# Tuning a nanobody against a bacterial ABM domain protein

The surface this nanobody covered, on a bacterial ABM domain-containing protein, was made of two helical stretches and the loops beside them. It mixed acidic side chains, polar amides and hydrophobic residues. All structures and binding outcomes here were computed, and none was checked by experiment.

Target sequence: MRIIRVSYTVQQDYVDTNKRNIEKVMNDLRELNHPGMKYASFLEPDGKTFMHFAMYPDEQTLQILNNLPSFITFRKALKESMPEVPPKSVDLSLVASAYELWPGLKID

Starting nanobody: QVQLQESGGGLVQAGGSLRLSCAASGSISGFRFLTWYRQAPGKQREWVATMLSDGVIIYASSVEGRFTLSRDNAKNTVYLQMNSLKPEDTAVYYCNLIQRRVRYWGQGTQVTVSS

Predicted starting complex, target first:
């Protein structure tokens, strides 16, 4: 199980581009339709701080995302945009869930 | 329009091997994703393995080291070699292709692994 939170703040003139790049990644993930991958992107009230939250049942599921061309392009473009606060990734540990996160799957 | 047909399923004892085939009615050289899924009765569909368009292959942790995904572009066929089979591998196996923004499914092939 991998649970990852990534936060970063983009320059104001990059916000719309970042949203479009995220949508391209999300379209590819919808096409893939991997039953164990949970990935969402959120925007904080300042309108330019993004938080991505993702859950993967195993490391191999995460590797699909890392090899996805739209995700590689997204990460490269974000780095080149010179974000005001660079991306910071935090691995989380599951404390509890009110529902079964992966019904019928064995999670380590 | 591409049609997919799986074959090679059957009954096998634990520790045995099977090779599944997924024959496509047209070229698969333009694929975005080539994926095998499986589904056991009463369970959600489980991802098994994916080949990405650049040829990178990623396996689910439950099958890594036992299963091998491959393709033959000349025959428009995708293969899943399944070794060291376990009763937990019992499922209907489905081939899935994403190409030119269209998703194609096969009808599935039953794999049954007896203890």
């Amino acid at each position: 199980m991998r649970i990852i939170r990534v936060s970063y703040t983009v320059q104001q003139d990059y916000v719309d581009t970042n949203k479009r790049n995220i949508e391209k990644v999300m379209n590819d993930l919808r096409e893939l339709n991997h039953p164990g991958m949970k990935y969402a992107s959120f925007l904080e009230p300042d309108g330019k701080t993004f938080m991505h939250f993702a859950m993967y049942p195993d490391e191999q599921t995460l590797q699909i995302l890392n090899n996805l061309p739209s995700f590689i392009t997204f990460r490269k473009a974000l780095k080149e945009s010179m974000p005001e606060v660079p991306p910071k990734s935090v691995d989380l540990s599951l404390v509890a869930s009110a529902y079964e996160l992966w019904p019928g799957l064995k999670i380590d | 329009q591409v049609q997919l047909q799986e074959s090679g399923g059957g009954l096998v004892q634990a520790g045995g091997s099977l090779r599944l085939s997924c024959a496509a009615s047209g070229s698969i050289s333009g694929f975005r994703f080539l994926t095998w899924y499986r589904q056991a009765p009463g369970k959600q569909r489980e991802w098994v393995a994916t080949m990405l368009s650049d040829g990178v292959i990623i396996y689910a942790s439950s099958v890594e080291g036992r299963f091998t995904l491959s393709r033959d572009n000349a025959k428009n066929t995708v293969y899943l070699q399944m070794n060291s089979l376990k009763p937990e591998d019992t499922a209907v196996y489905y081939c899935n292709l994403i190409q030119r923004r269209v998703r194609y499914w096969g009808q599935g092939t039953q794999v049954t692994v007896s203890s």

Residues are numbered sequentially along each chain, without an antibody numbering scheme. Every mutation was in the nanobody, and each step was compared with the baseline, the best design up to that point.

Step 1. Leu52→Ser and Tyr59→Leu changed CDR2, where Leu52 rested against the target's Asn67 and Tyr59 grazed its Gln60. In the model, the pair appeared to impair binding, and the baseline stayed. The variant could not be placed reliably on the target. Serine may have been too small to replace leucine's contact, though either mutation could have been responsible.

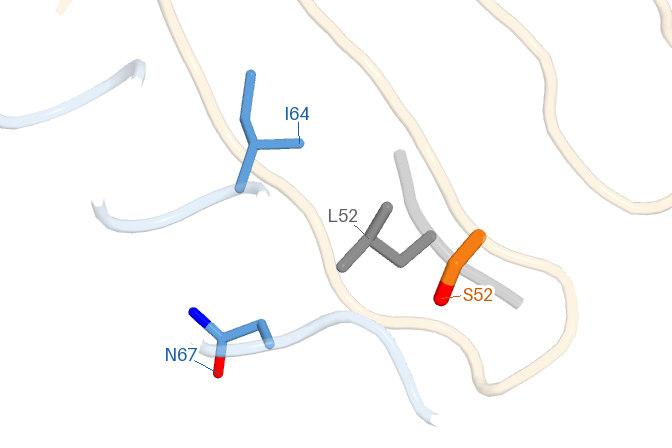
Leu52→Ser near the target's Ile64 and Asn67, with the old side chain gray, the new one orange and target residues blue. Only one of the repeated predictions is pictured each time, with dashes for its possible hydrogen bonds; the discussion ignores those that don't recur across predictions.

Step 2. Phe33→Trp enlarged a CDR1 ring that lay against the target's Glu31, Leu32 and Leu68. The predicted verdict was unfavorable, so phenylalanine stayed. No dependable binding pose emerged. Tryptophan is also aromatic, but its double ring was perhaps too bulky for the space by these leucines.

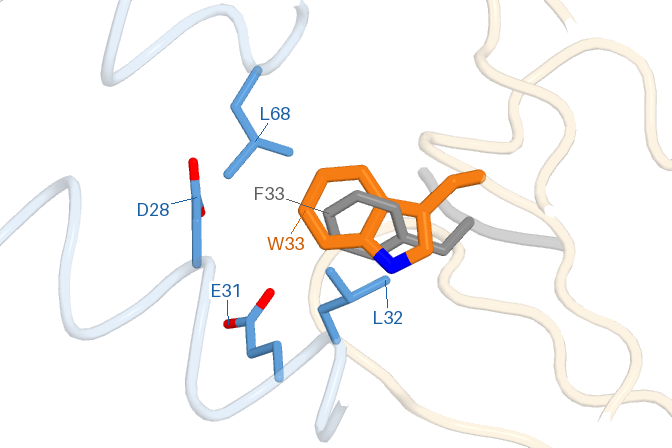
Phe33→Trp with the target's Asp28, Glu31, Leu32 and Leu68.

Step 3. The binder was altered by Arg32→Tyr, at a CDR1 residue that formed salt bridges with the target's Asp28 and Glu31. Its predicted grip loosened, and the mutation was dropped. The complex became uncertain, plausibly because a neutral tyrosine could not pair with the acids as arginine had.

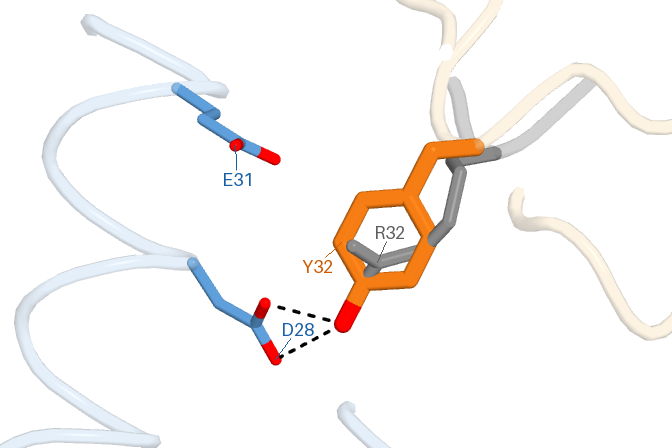
Arg32→Tyr beside the target's Asp28 and Glu31.

Step 4. Arg103→Ala shortened a CDR3 side chain at a position hydrogen-bonded to the backbone of the target's Glu31. Introducing it left predicted binding about the same, and the baseline did not change. Alanine made no consistent contact with the target, suggesting that this bond contributed little in the starting design.

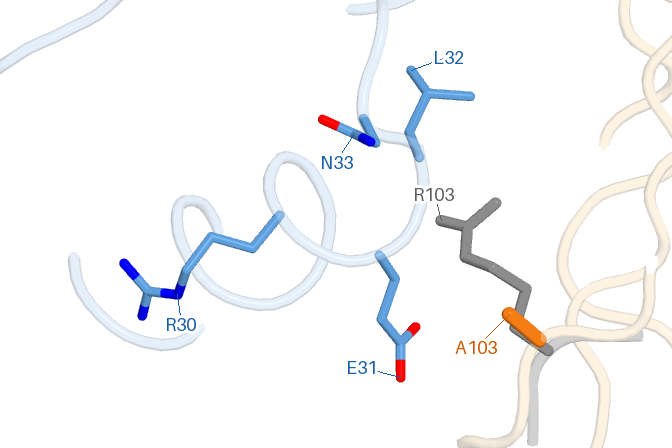
Arg103→Ala near the target's Arg30, Glu31, Leu32 and Asn33.

Step 5. Arg32→Lys exchanged one positive residue for another opposite the target's Asp28 and Glu31. Modeled binding improved, and this became the baseline. Lysine preserved the salt bridges and also settled against Asp28. Its compact charged tip probably fitted these acids better than arginine's broad, flat guanidinium group.

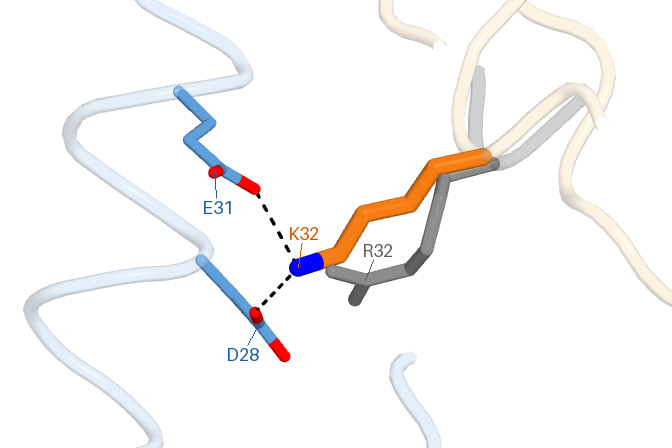
Arg32→Lys facing the target's Asp28 and Glu31.

Step 6. Phe33→Met, Thr50→Leu and Leu52→Arg came together. Phe33 had contacted the target's Glu31, Leu32 and Leu68, while in CDR2 Thr50 brushed its Leu32 and Leu52 met its Asn67. The computed verdict was strongly unfavorable, and none was kept. With no trustworthy pose, the cause stayed open: the lost ring, the added bulk and the new charge were all candidates.

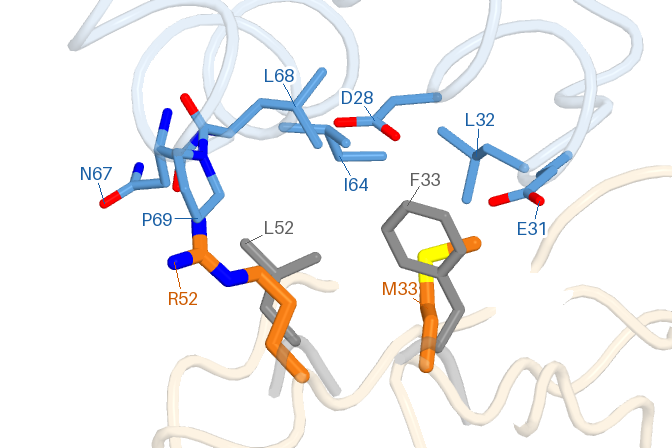
Phe33→Met and Leu52→Arg, overlaid on the earlier design's pose, with the target's Glu31, Leu32, Asn67 and Leu68 among the residues drawn.

Step 7. Thr50→Ser, Ile98→Val and Arg101→Gly made three side chains smaller. Thr50 lightly touched the target's Leu32, and in CDR3 Ile98 leaned on its Glu31 while Arg101 only skimmed it. The predicted grip tightened, and all three entered the baseline. Their own contacts hardly changed, but the binder's Arg103 now lay against the target's Asn33. Less bulk may have let CDR3 settle better, though no single mutation could be credited.

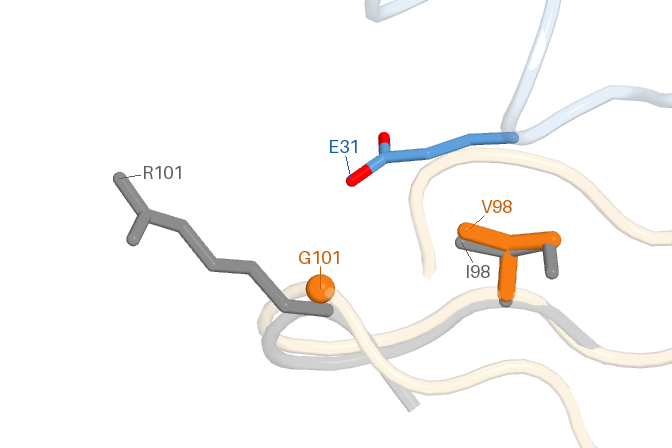
Ile98→Val and Arg101→Gly beside the target's Glu31.

Step 8. Ser50→Ala, Leu52→Tyr and Arg103→Lys were combined. Ser50 grazed the target's Leu32, Leu52 met its Asn67, and Arg103 contacted its Asn33 and hydrogen-bonded to its Arg30 backbone. Introducing them lowered predicted binding, so the baseline held.

Tyr52 spread across the target's Leu32, Ile64, Asn67, Leu68 and Pro69 and hydrogen-bonded to the Ile64 backbone. Lys103 bonded to the backbone of the target's Arg30 and Glu31, and the binder's Tyr59 backbone to the target's Gln60. However, the binder's Trp47 and Ile58 lost their packing against Gln60, and its Gln44 left the target's Pro103. The local gains may have come with a shift that spoiled the fit elsewhere.

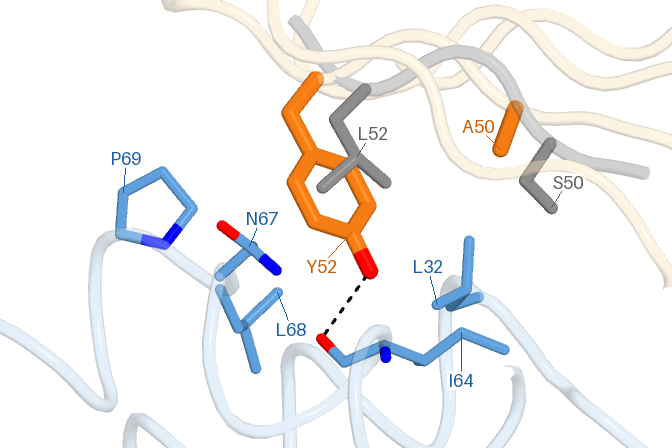
Leu52→Tyr and Ser50→Ala with the target's Leu32, Ile64, Asn67, Leu68 and Pro69.

Step 9. Ile58→Lys put a charge at a CDR2 position that lay along the target's Gln60, Gln63, Ile64 and Asn67. In the model it appeared to impair binding severely, and isoleucine stayed. Lysine retained contact with Gln63 and Ile64 only, while the binder's Glu64 moved against the target's Gln60. This uncharged face of the helix probably offered little to repay a partly buried charge.

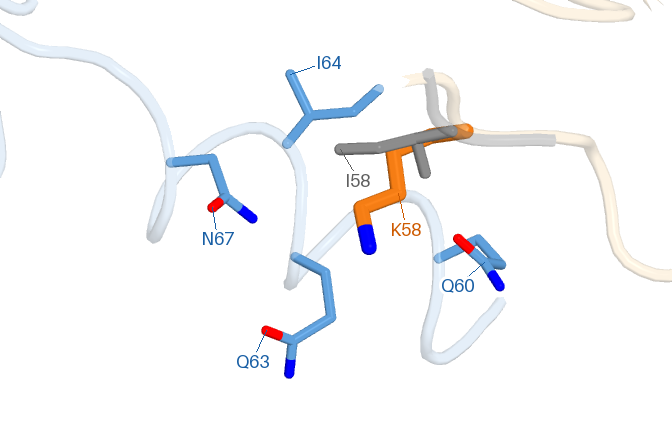
Ile58→Lys against the target's Gln60, Gln63, Ile64 and Asn67.

Step 10. Lys32→Tyr, Leu52→Ile and Ile58→Met changed the partner of the target's Asp28 and Glu31, along with two residues on its Gln60 to Asn67 stretch. The predicted verdict was very unfavorable, and the set was discarded. The model found no convincing arrangement. Losing the positive charge was a likely contributor, as in step 3, but the other mutations were never tested alone.

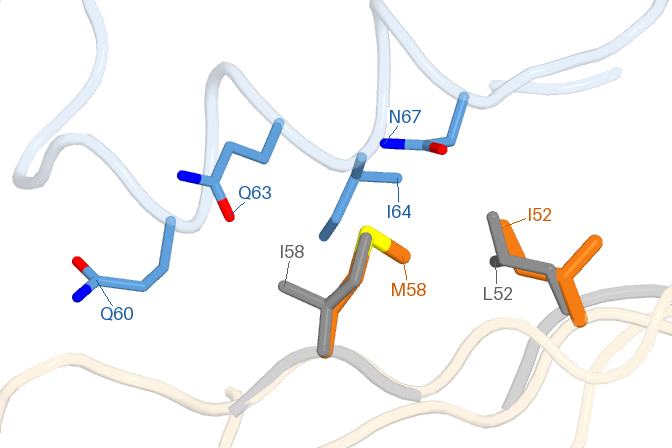
Ile58→Met and Leu52→Ile, superimposed on the earlier design's pose, with the target's Gln60, Gln63, Ile64 and Asn67.

Step 11. The binder received Thr35→Gln, Ile58→Leu and Tyr59→Ser. Thr35 in CDR1 brushed the target's Leu32, Ile58 covered its helix around Ile64, and Tyr59 grazed its Gln60. The computed grip loosened greatly, and the baseline stood. No reliable pose was available to explain why. Even residues at the fringe of an interface can support a nanobody's fold, so none of the three could be excused or blamed here.

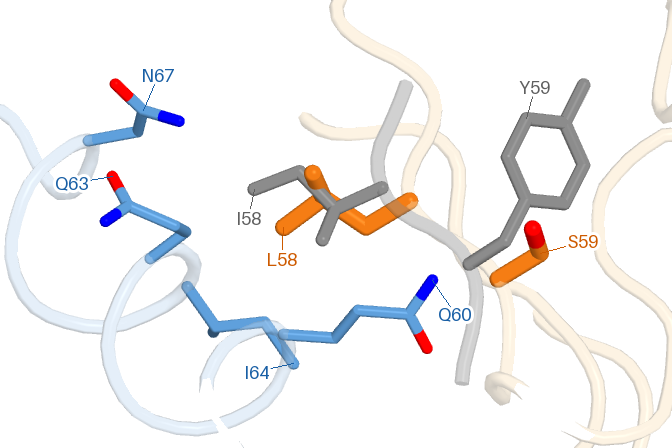
Ile58→Leu and Tyr59→Ser near the target's Gln60, Gln63, Ile64 and Asn67.

Step 12. Lys32→Arg restored the original residue where lysine nestled against the target's Asp28 and paired with both Asp28 and Glu31. Introducing it lowered predicted binding sharply, so lysine remained. Arginine still formed the salt bridges but lacked the close packing against Asp28. This echoed step 5 and suggested that shape mattered alongside charge, although such a small contact change hardly explained the size of the loss.

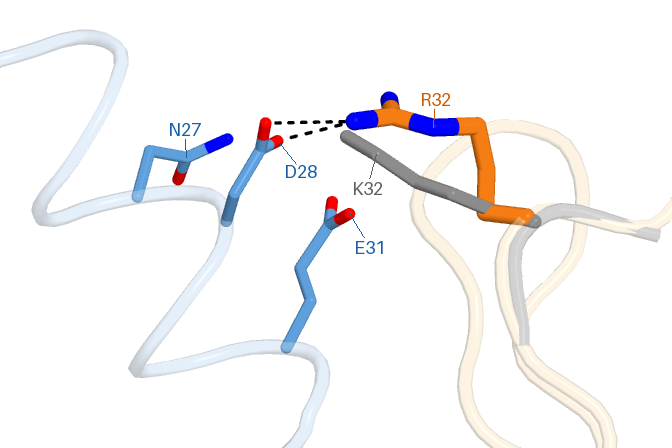
Lys32→Arg with the target's Asn27, Asp28 and Glu31.

Step 13. Phe33→Trp was paired with Ile58→Thr. Phe33 then contacted the target's Asp28, Glu31, Leu32 and Leu68, and Ile58 its Gln60, Gln63, Ile64 and Asn67. Modeled binding fell steeply, and neither was adopted. The binder's position was unresolved. Tryptophan had already hurt the prediction alone, and a small, polar threonine may also have covered the target's Ile64 poorly.

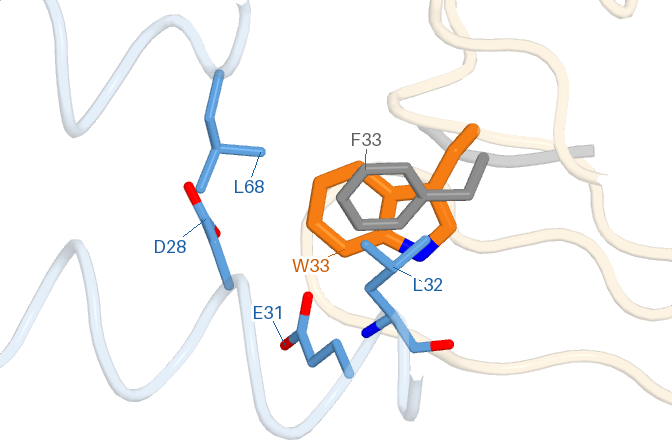
Phe33→Trp among the target's Asp28, Glu31, Leu32 and Leu68.

Step 14. Lys32→Ser and Val56→Thr replaced the residue bridging the target's Asp28 and Glu31 and a CDR2 residue just reaching its Asn67. The computed verdict was heavily unfavorable, leaving the baseline in place. The variant had no dependable pose. Serine, short and uncharged, seemed the likelier cause, although the threonine could not be ruled out.

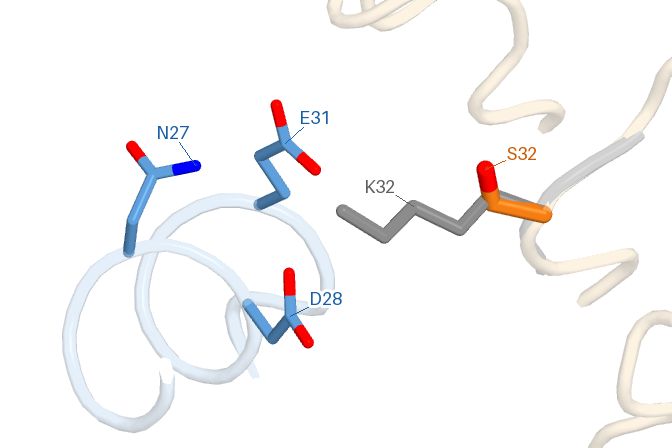
Lys32→Ser, placed on the earlier design's pose, with the target's Asn27, Asp28 and Glu31.

Step 15. The binder was altered by Ile58→Val, Val98→Ile and Arg103→Gln. Ile58 lay on the target's helix around Ile64, Val98 met its Glu31, and Arg103 engaged its Arg30 backbone and Asn33. The predicted grip loosened greatly, and all three were dropped. The complex could not be modeled with confidence. Valine may have underfilled position 58, while isoleucine returned some of the bulk removed in step 7.

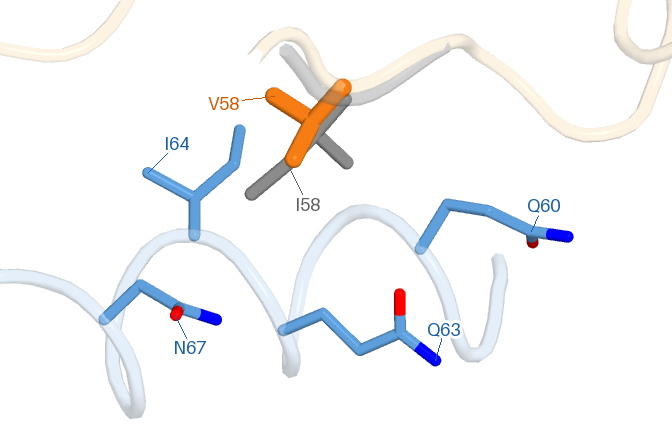
Ile58→Val, overlaid on the earlier design's pose, with the target's Gln60, Gln63, Ile64 and Asn67.

Step 16. Asp54→Thr and Ile58→Leu changed CDR2, where Asp54 skimmed the target's Asn67 and Ile58 contacted its Gln60, Gln63, Ile64 and Asn67. Introducing them raised predicted binding, and the pair became the baseline. Thr54 grazed the target's Pro69, and Leu58 rested on just Gln63 and Ile64, so the contacts did not explain the gain. Leucine's shape or the removal of a negative charge may have helped. Leucine was evidently acceptable here, which cast suspicion on its companions in step 11.

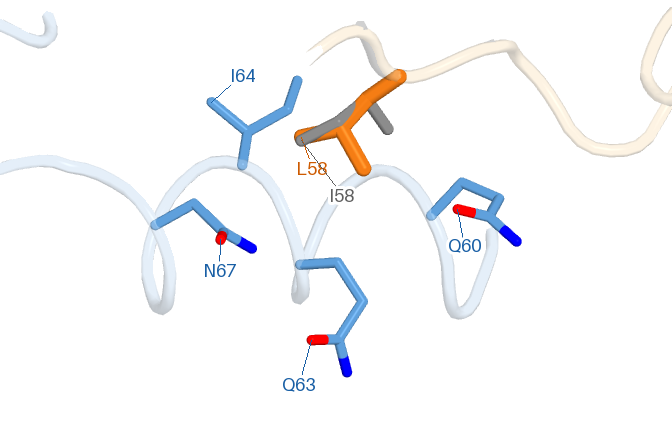
Ile58→Leu alongside the target's Gln60, Gln63, Ile64 and Asn67.

Step 17. Ser29→Ala, Leu58→Val and Val98→Ile were made together. Ser29 in CDR1 had no consistent target contact, Leu58 met the target's Gln63 and Ile64, and Val98 its Glu31. In the model they appeared to impair binding severely, and the baseline stayed. Ala29 remained out of contact, Val58 touched the target's Gln60 and Ile64, and Ile98 still met Glu31. Elsewhere, the binder's Tyr37 lost its packing on the target's Pro35, and Arg103 its packing on the target's Asn33. The mutations at 58 and 98, shared with step 15, may have shifted how the binder sat.

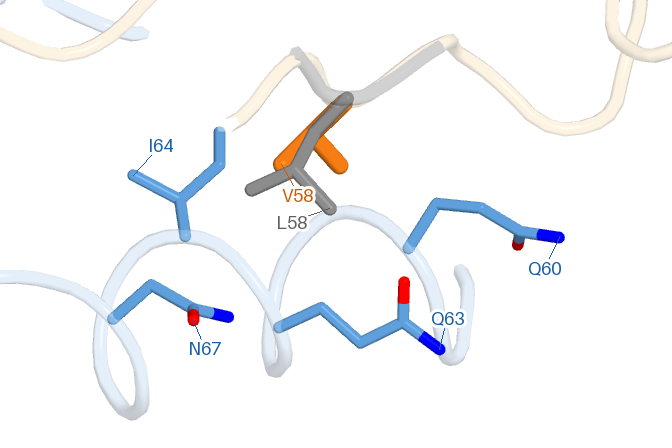
Leu58→Val with the target's Gln60, Gln63, Ile64 and Asn67.

The best design came from step 16 and carried Arg32→Lys, Thr50→Ser, Asp54→Thr, Ile58→Leu, Ile98→Val and Arg101→Gly. It was predicted to bind far better than the starting nanobody, with a confidently modeled interface.

Final nanobody: QVQLQESGGGLVQAGGSLRLSCAASGSISGFKFLTWYRQAPGKQREWVASMLSTGVILYASSVEGRFTLSRDNAKNTVYLQMNSLKPEDTAVYYCNLVQRGVRYWGQGTQVTVSS

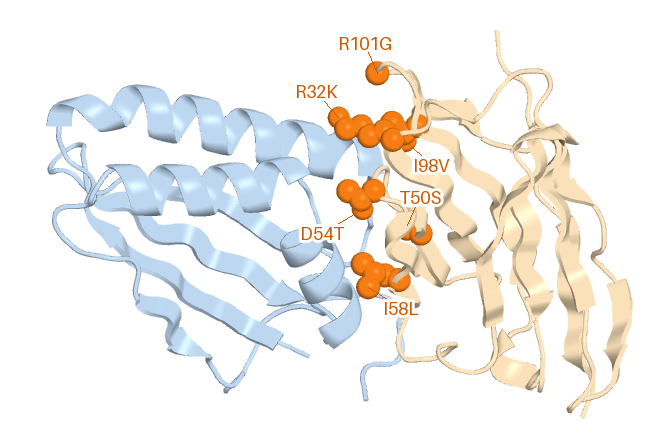
The final complex, with the target pale blue, the binder pale orange and side chains that differ from the start as orange spheres.

For this target, the predictions favored a positive charge at binder position 32, specifically lysine, facing the target's Asp28 and Glu31. Next door they favored phenylalanine at 33, against the target's Leu32 and Leu68. Position 58 suited a medium-sized hydrophobic residue, leucine or isoleucine, over the target's Gln63 and Ile64. Leu52 was best left against the target's Asn67, though its replacements were only tried in combinations. Smaller residues at 50, 98 and 101 were favored as a group, while Arg103 was dispensable in the starting design.

The framework, never mutated, also carried much of the modeled interface. The binder's Tyr37 and Arg45 hydrogen-bonded to the target's backbone around Asn33, and its Trp47 lay against the target's His34, Gln60 and Ile64. Its Ser61 and Glu64 bonded to the target's Asp58 and Gln60, respectively.

The predictions argued against losing the charge at 32, enlarging 33 to tryptophan or putting lysine at 58. Combinations that shrank 58 to valine or threonine also fared badly. Overall, they favored modest changes in side-chain shape that preserved the fit across both helices.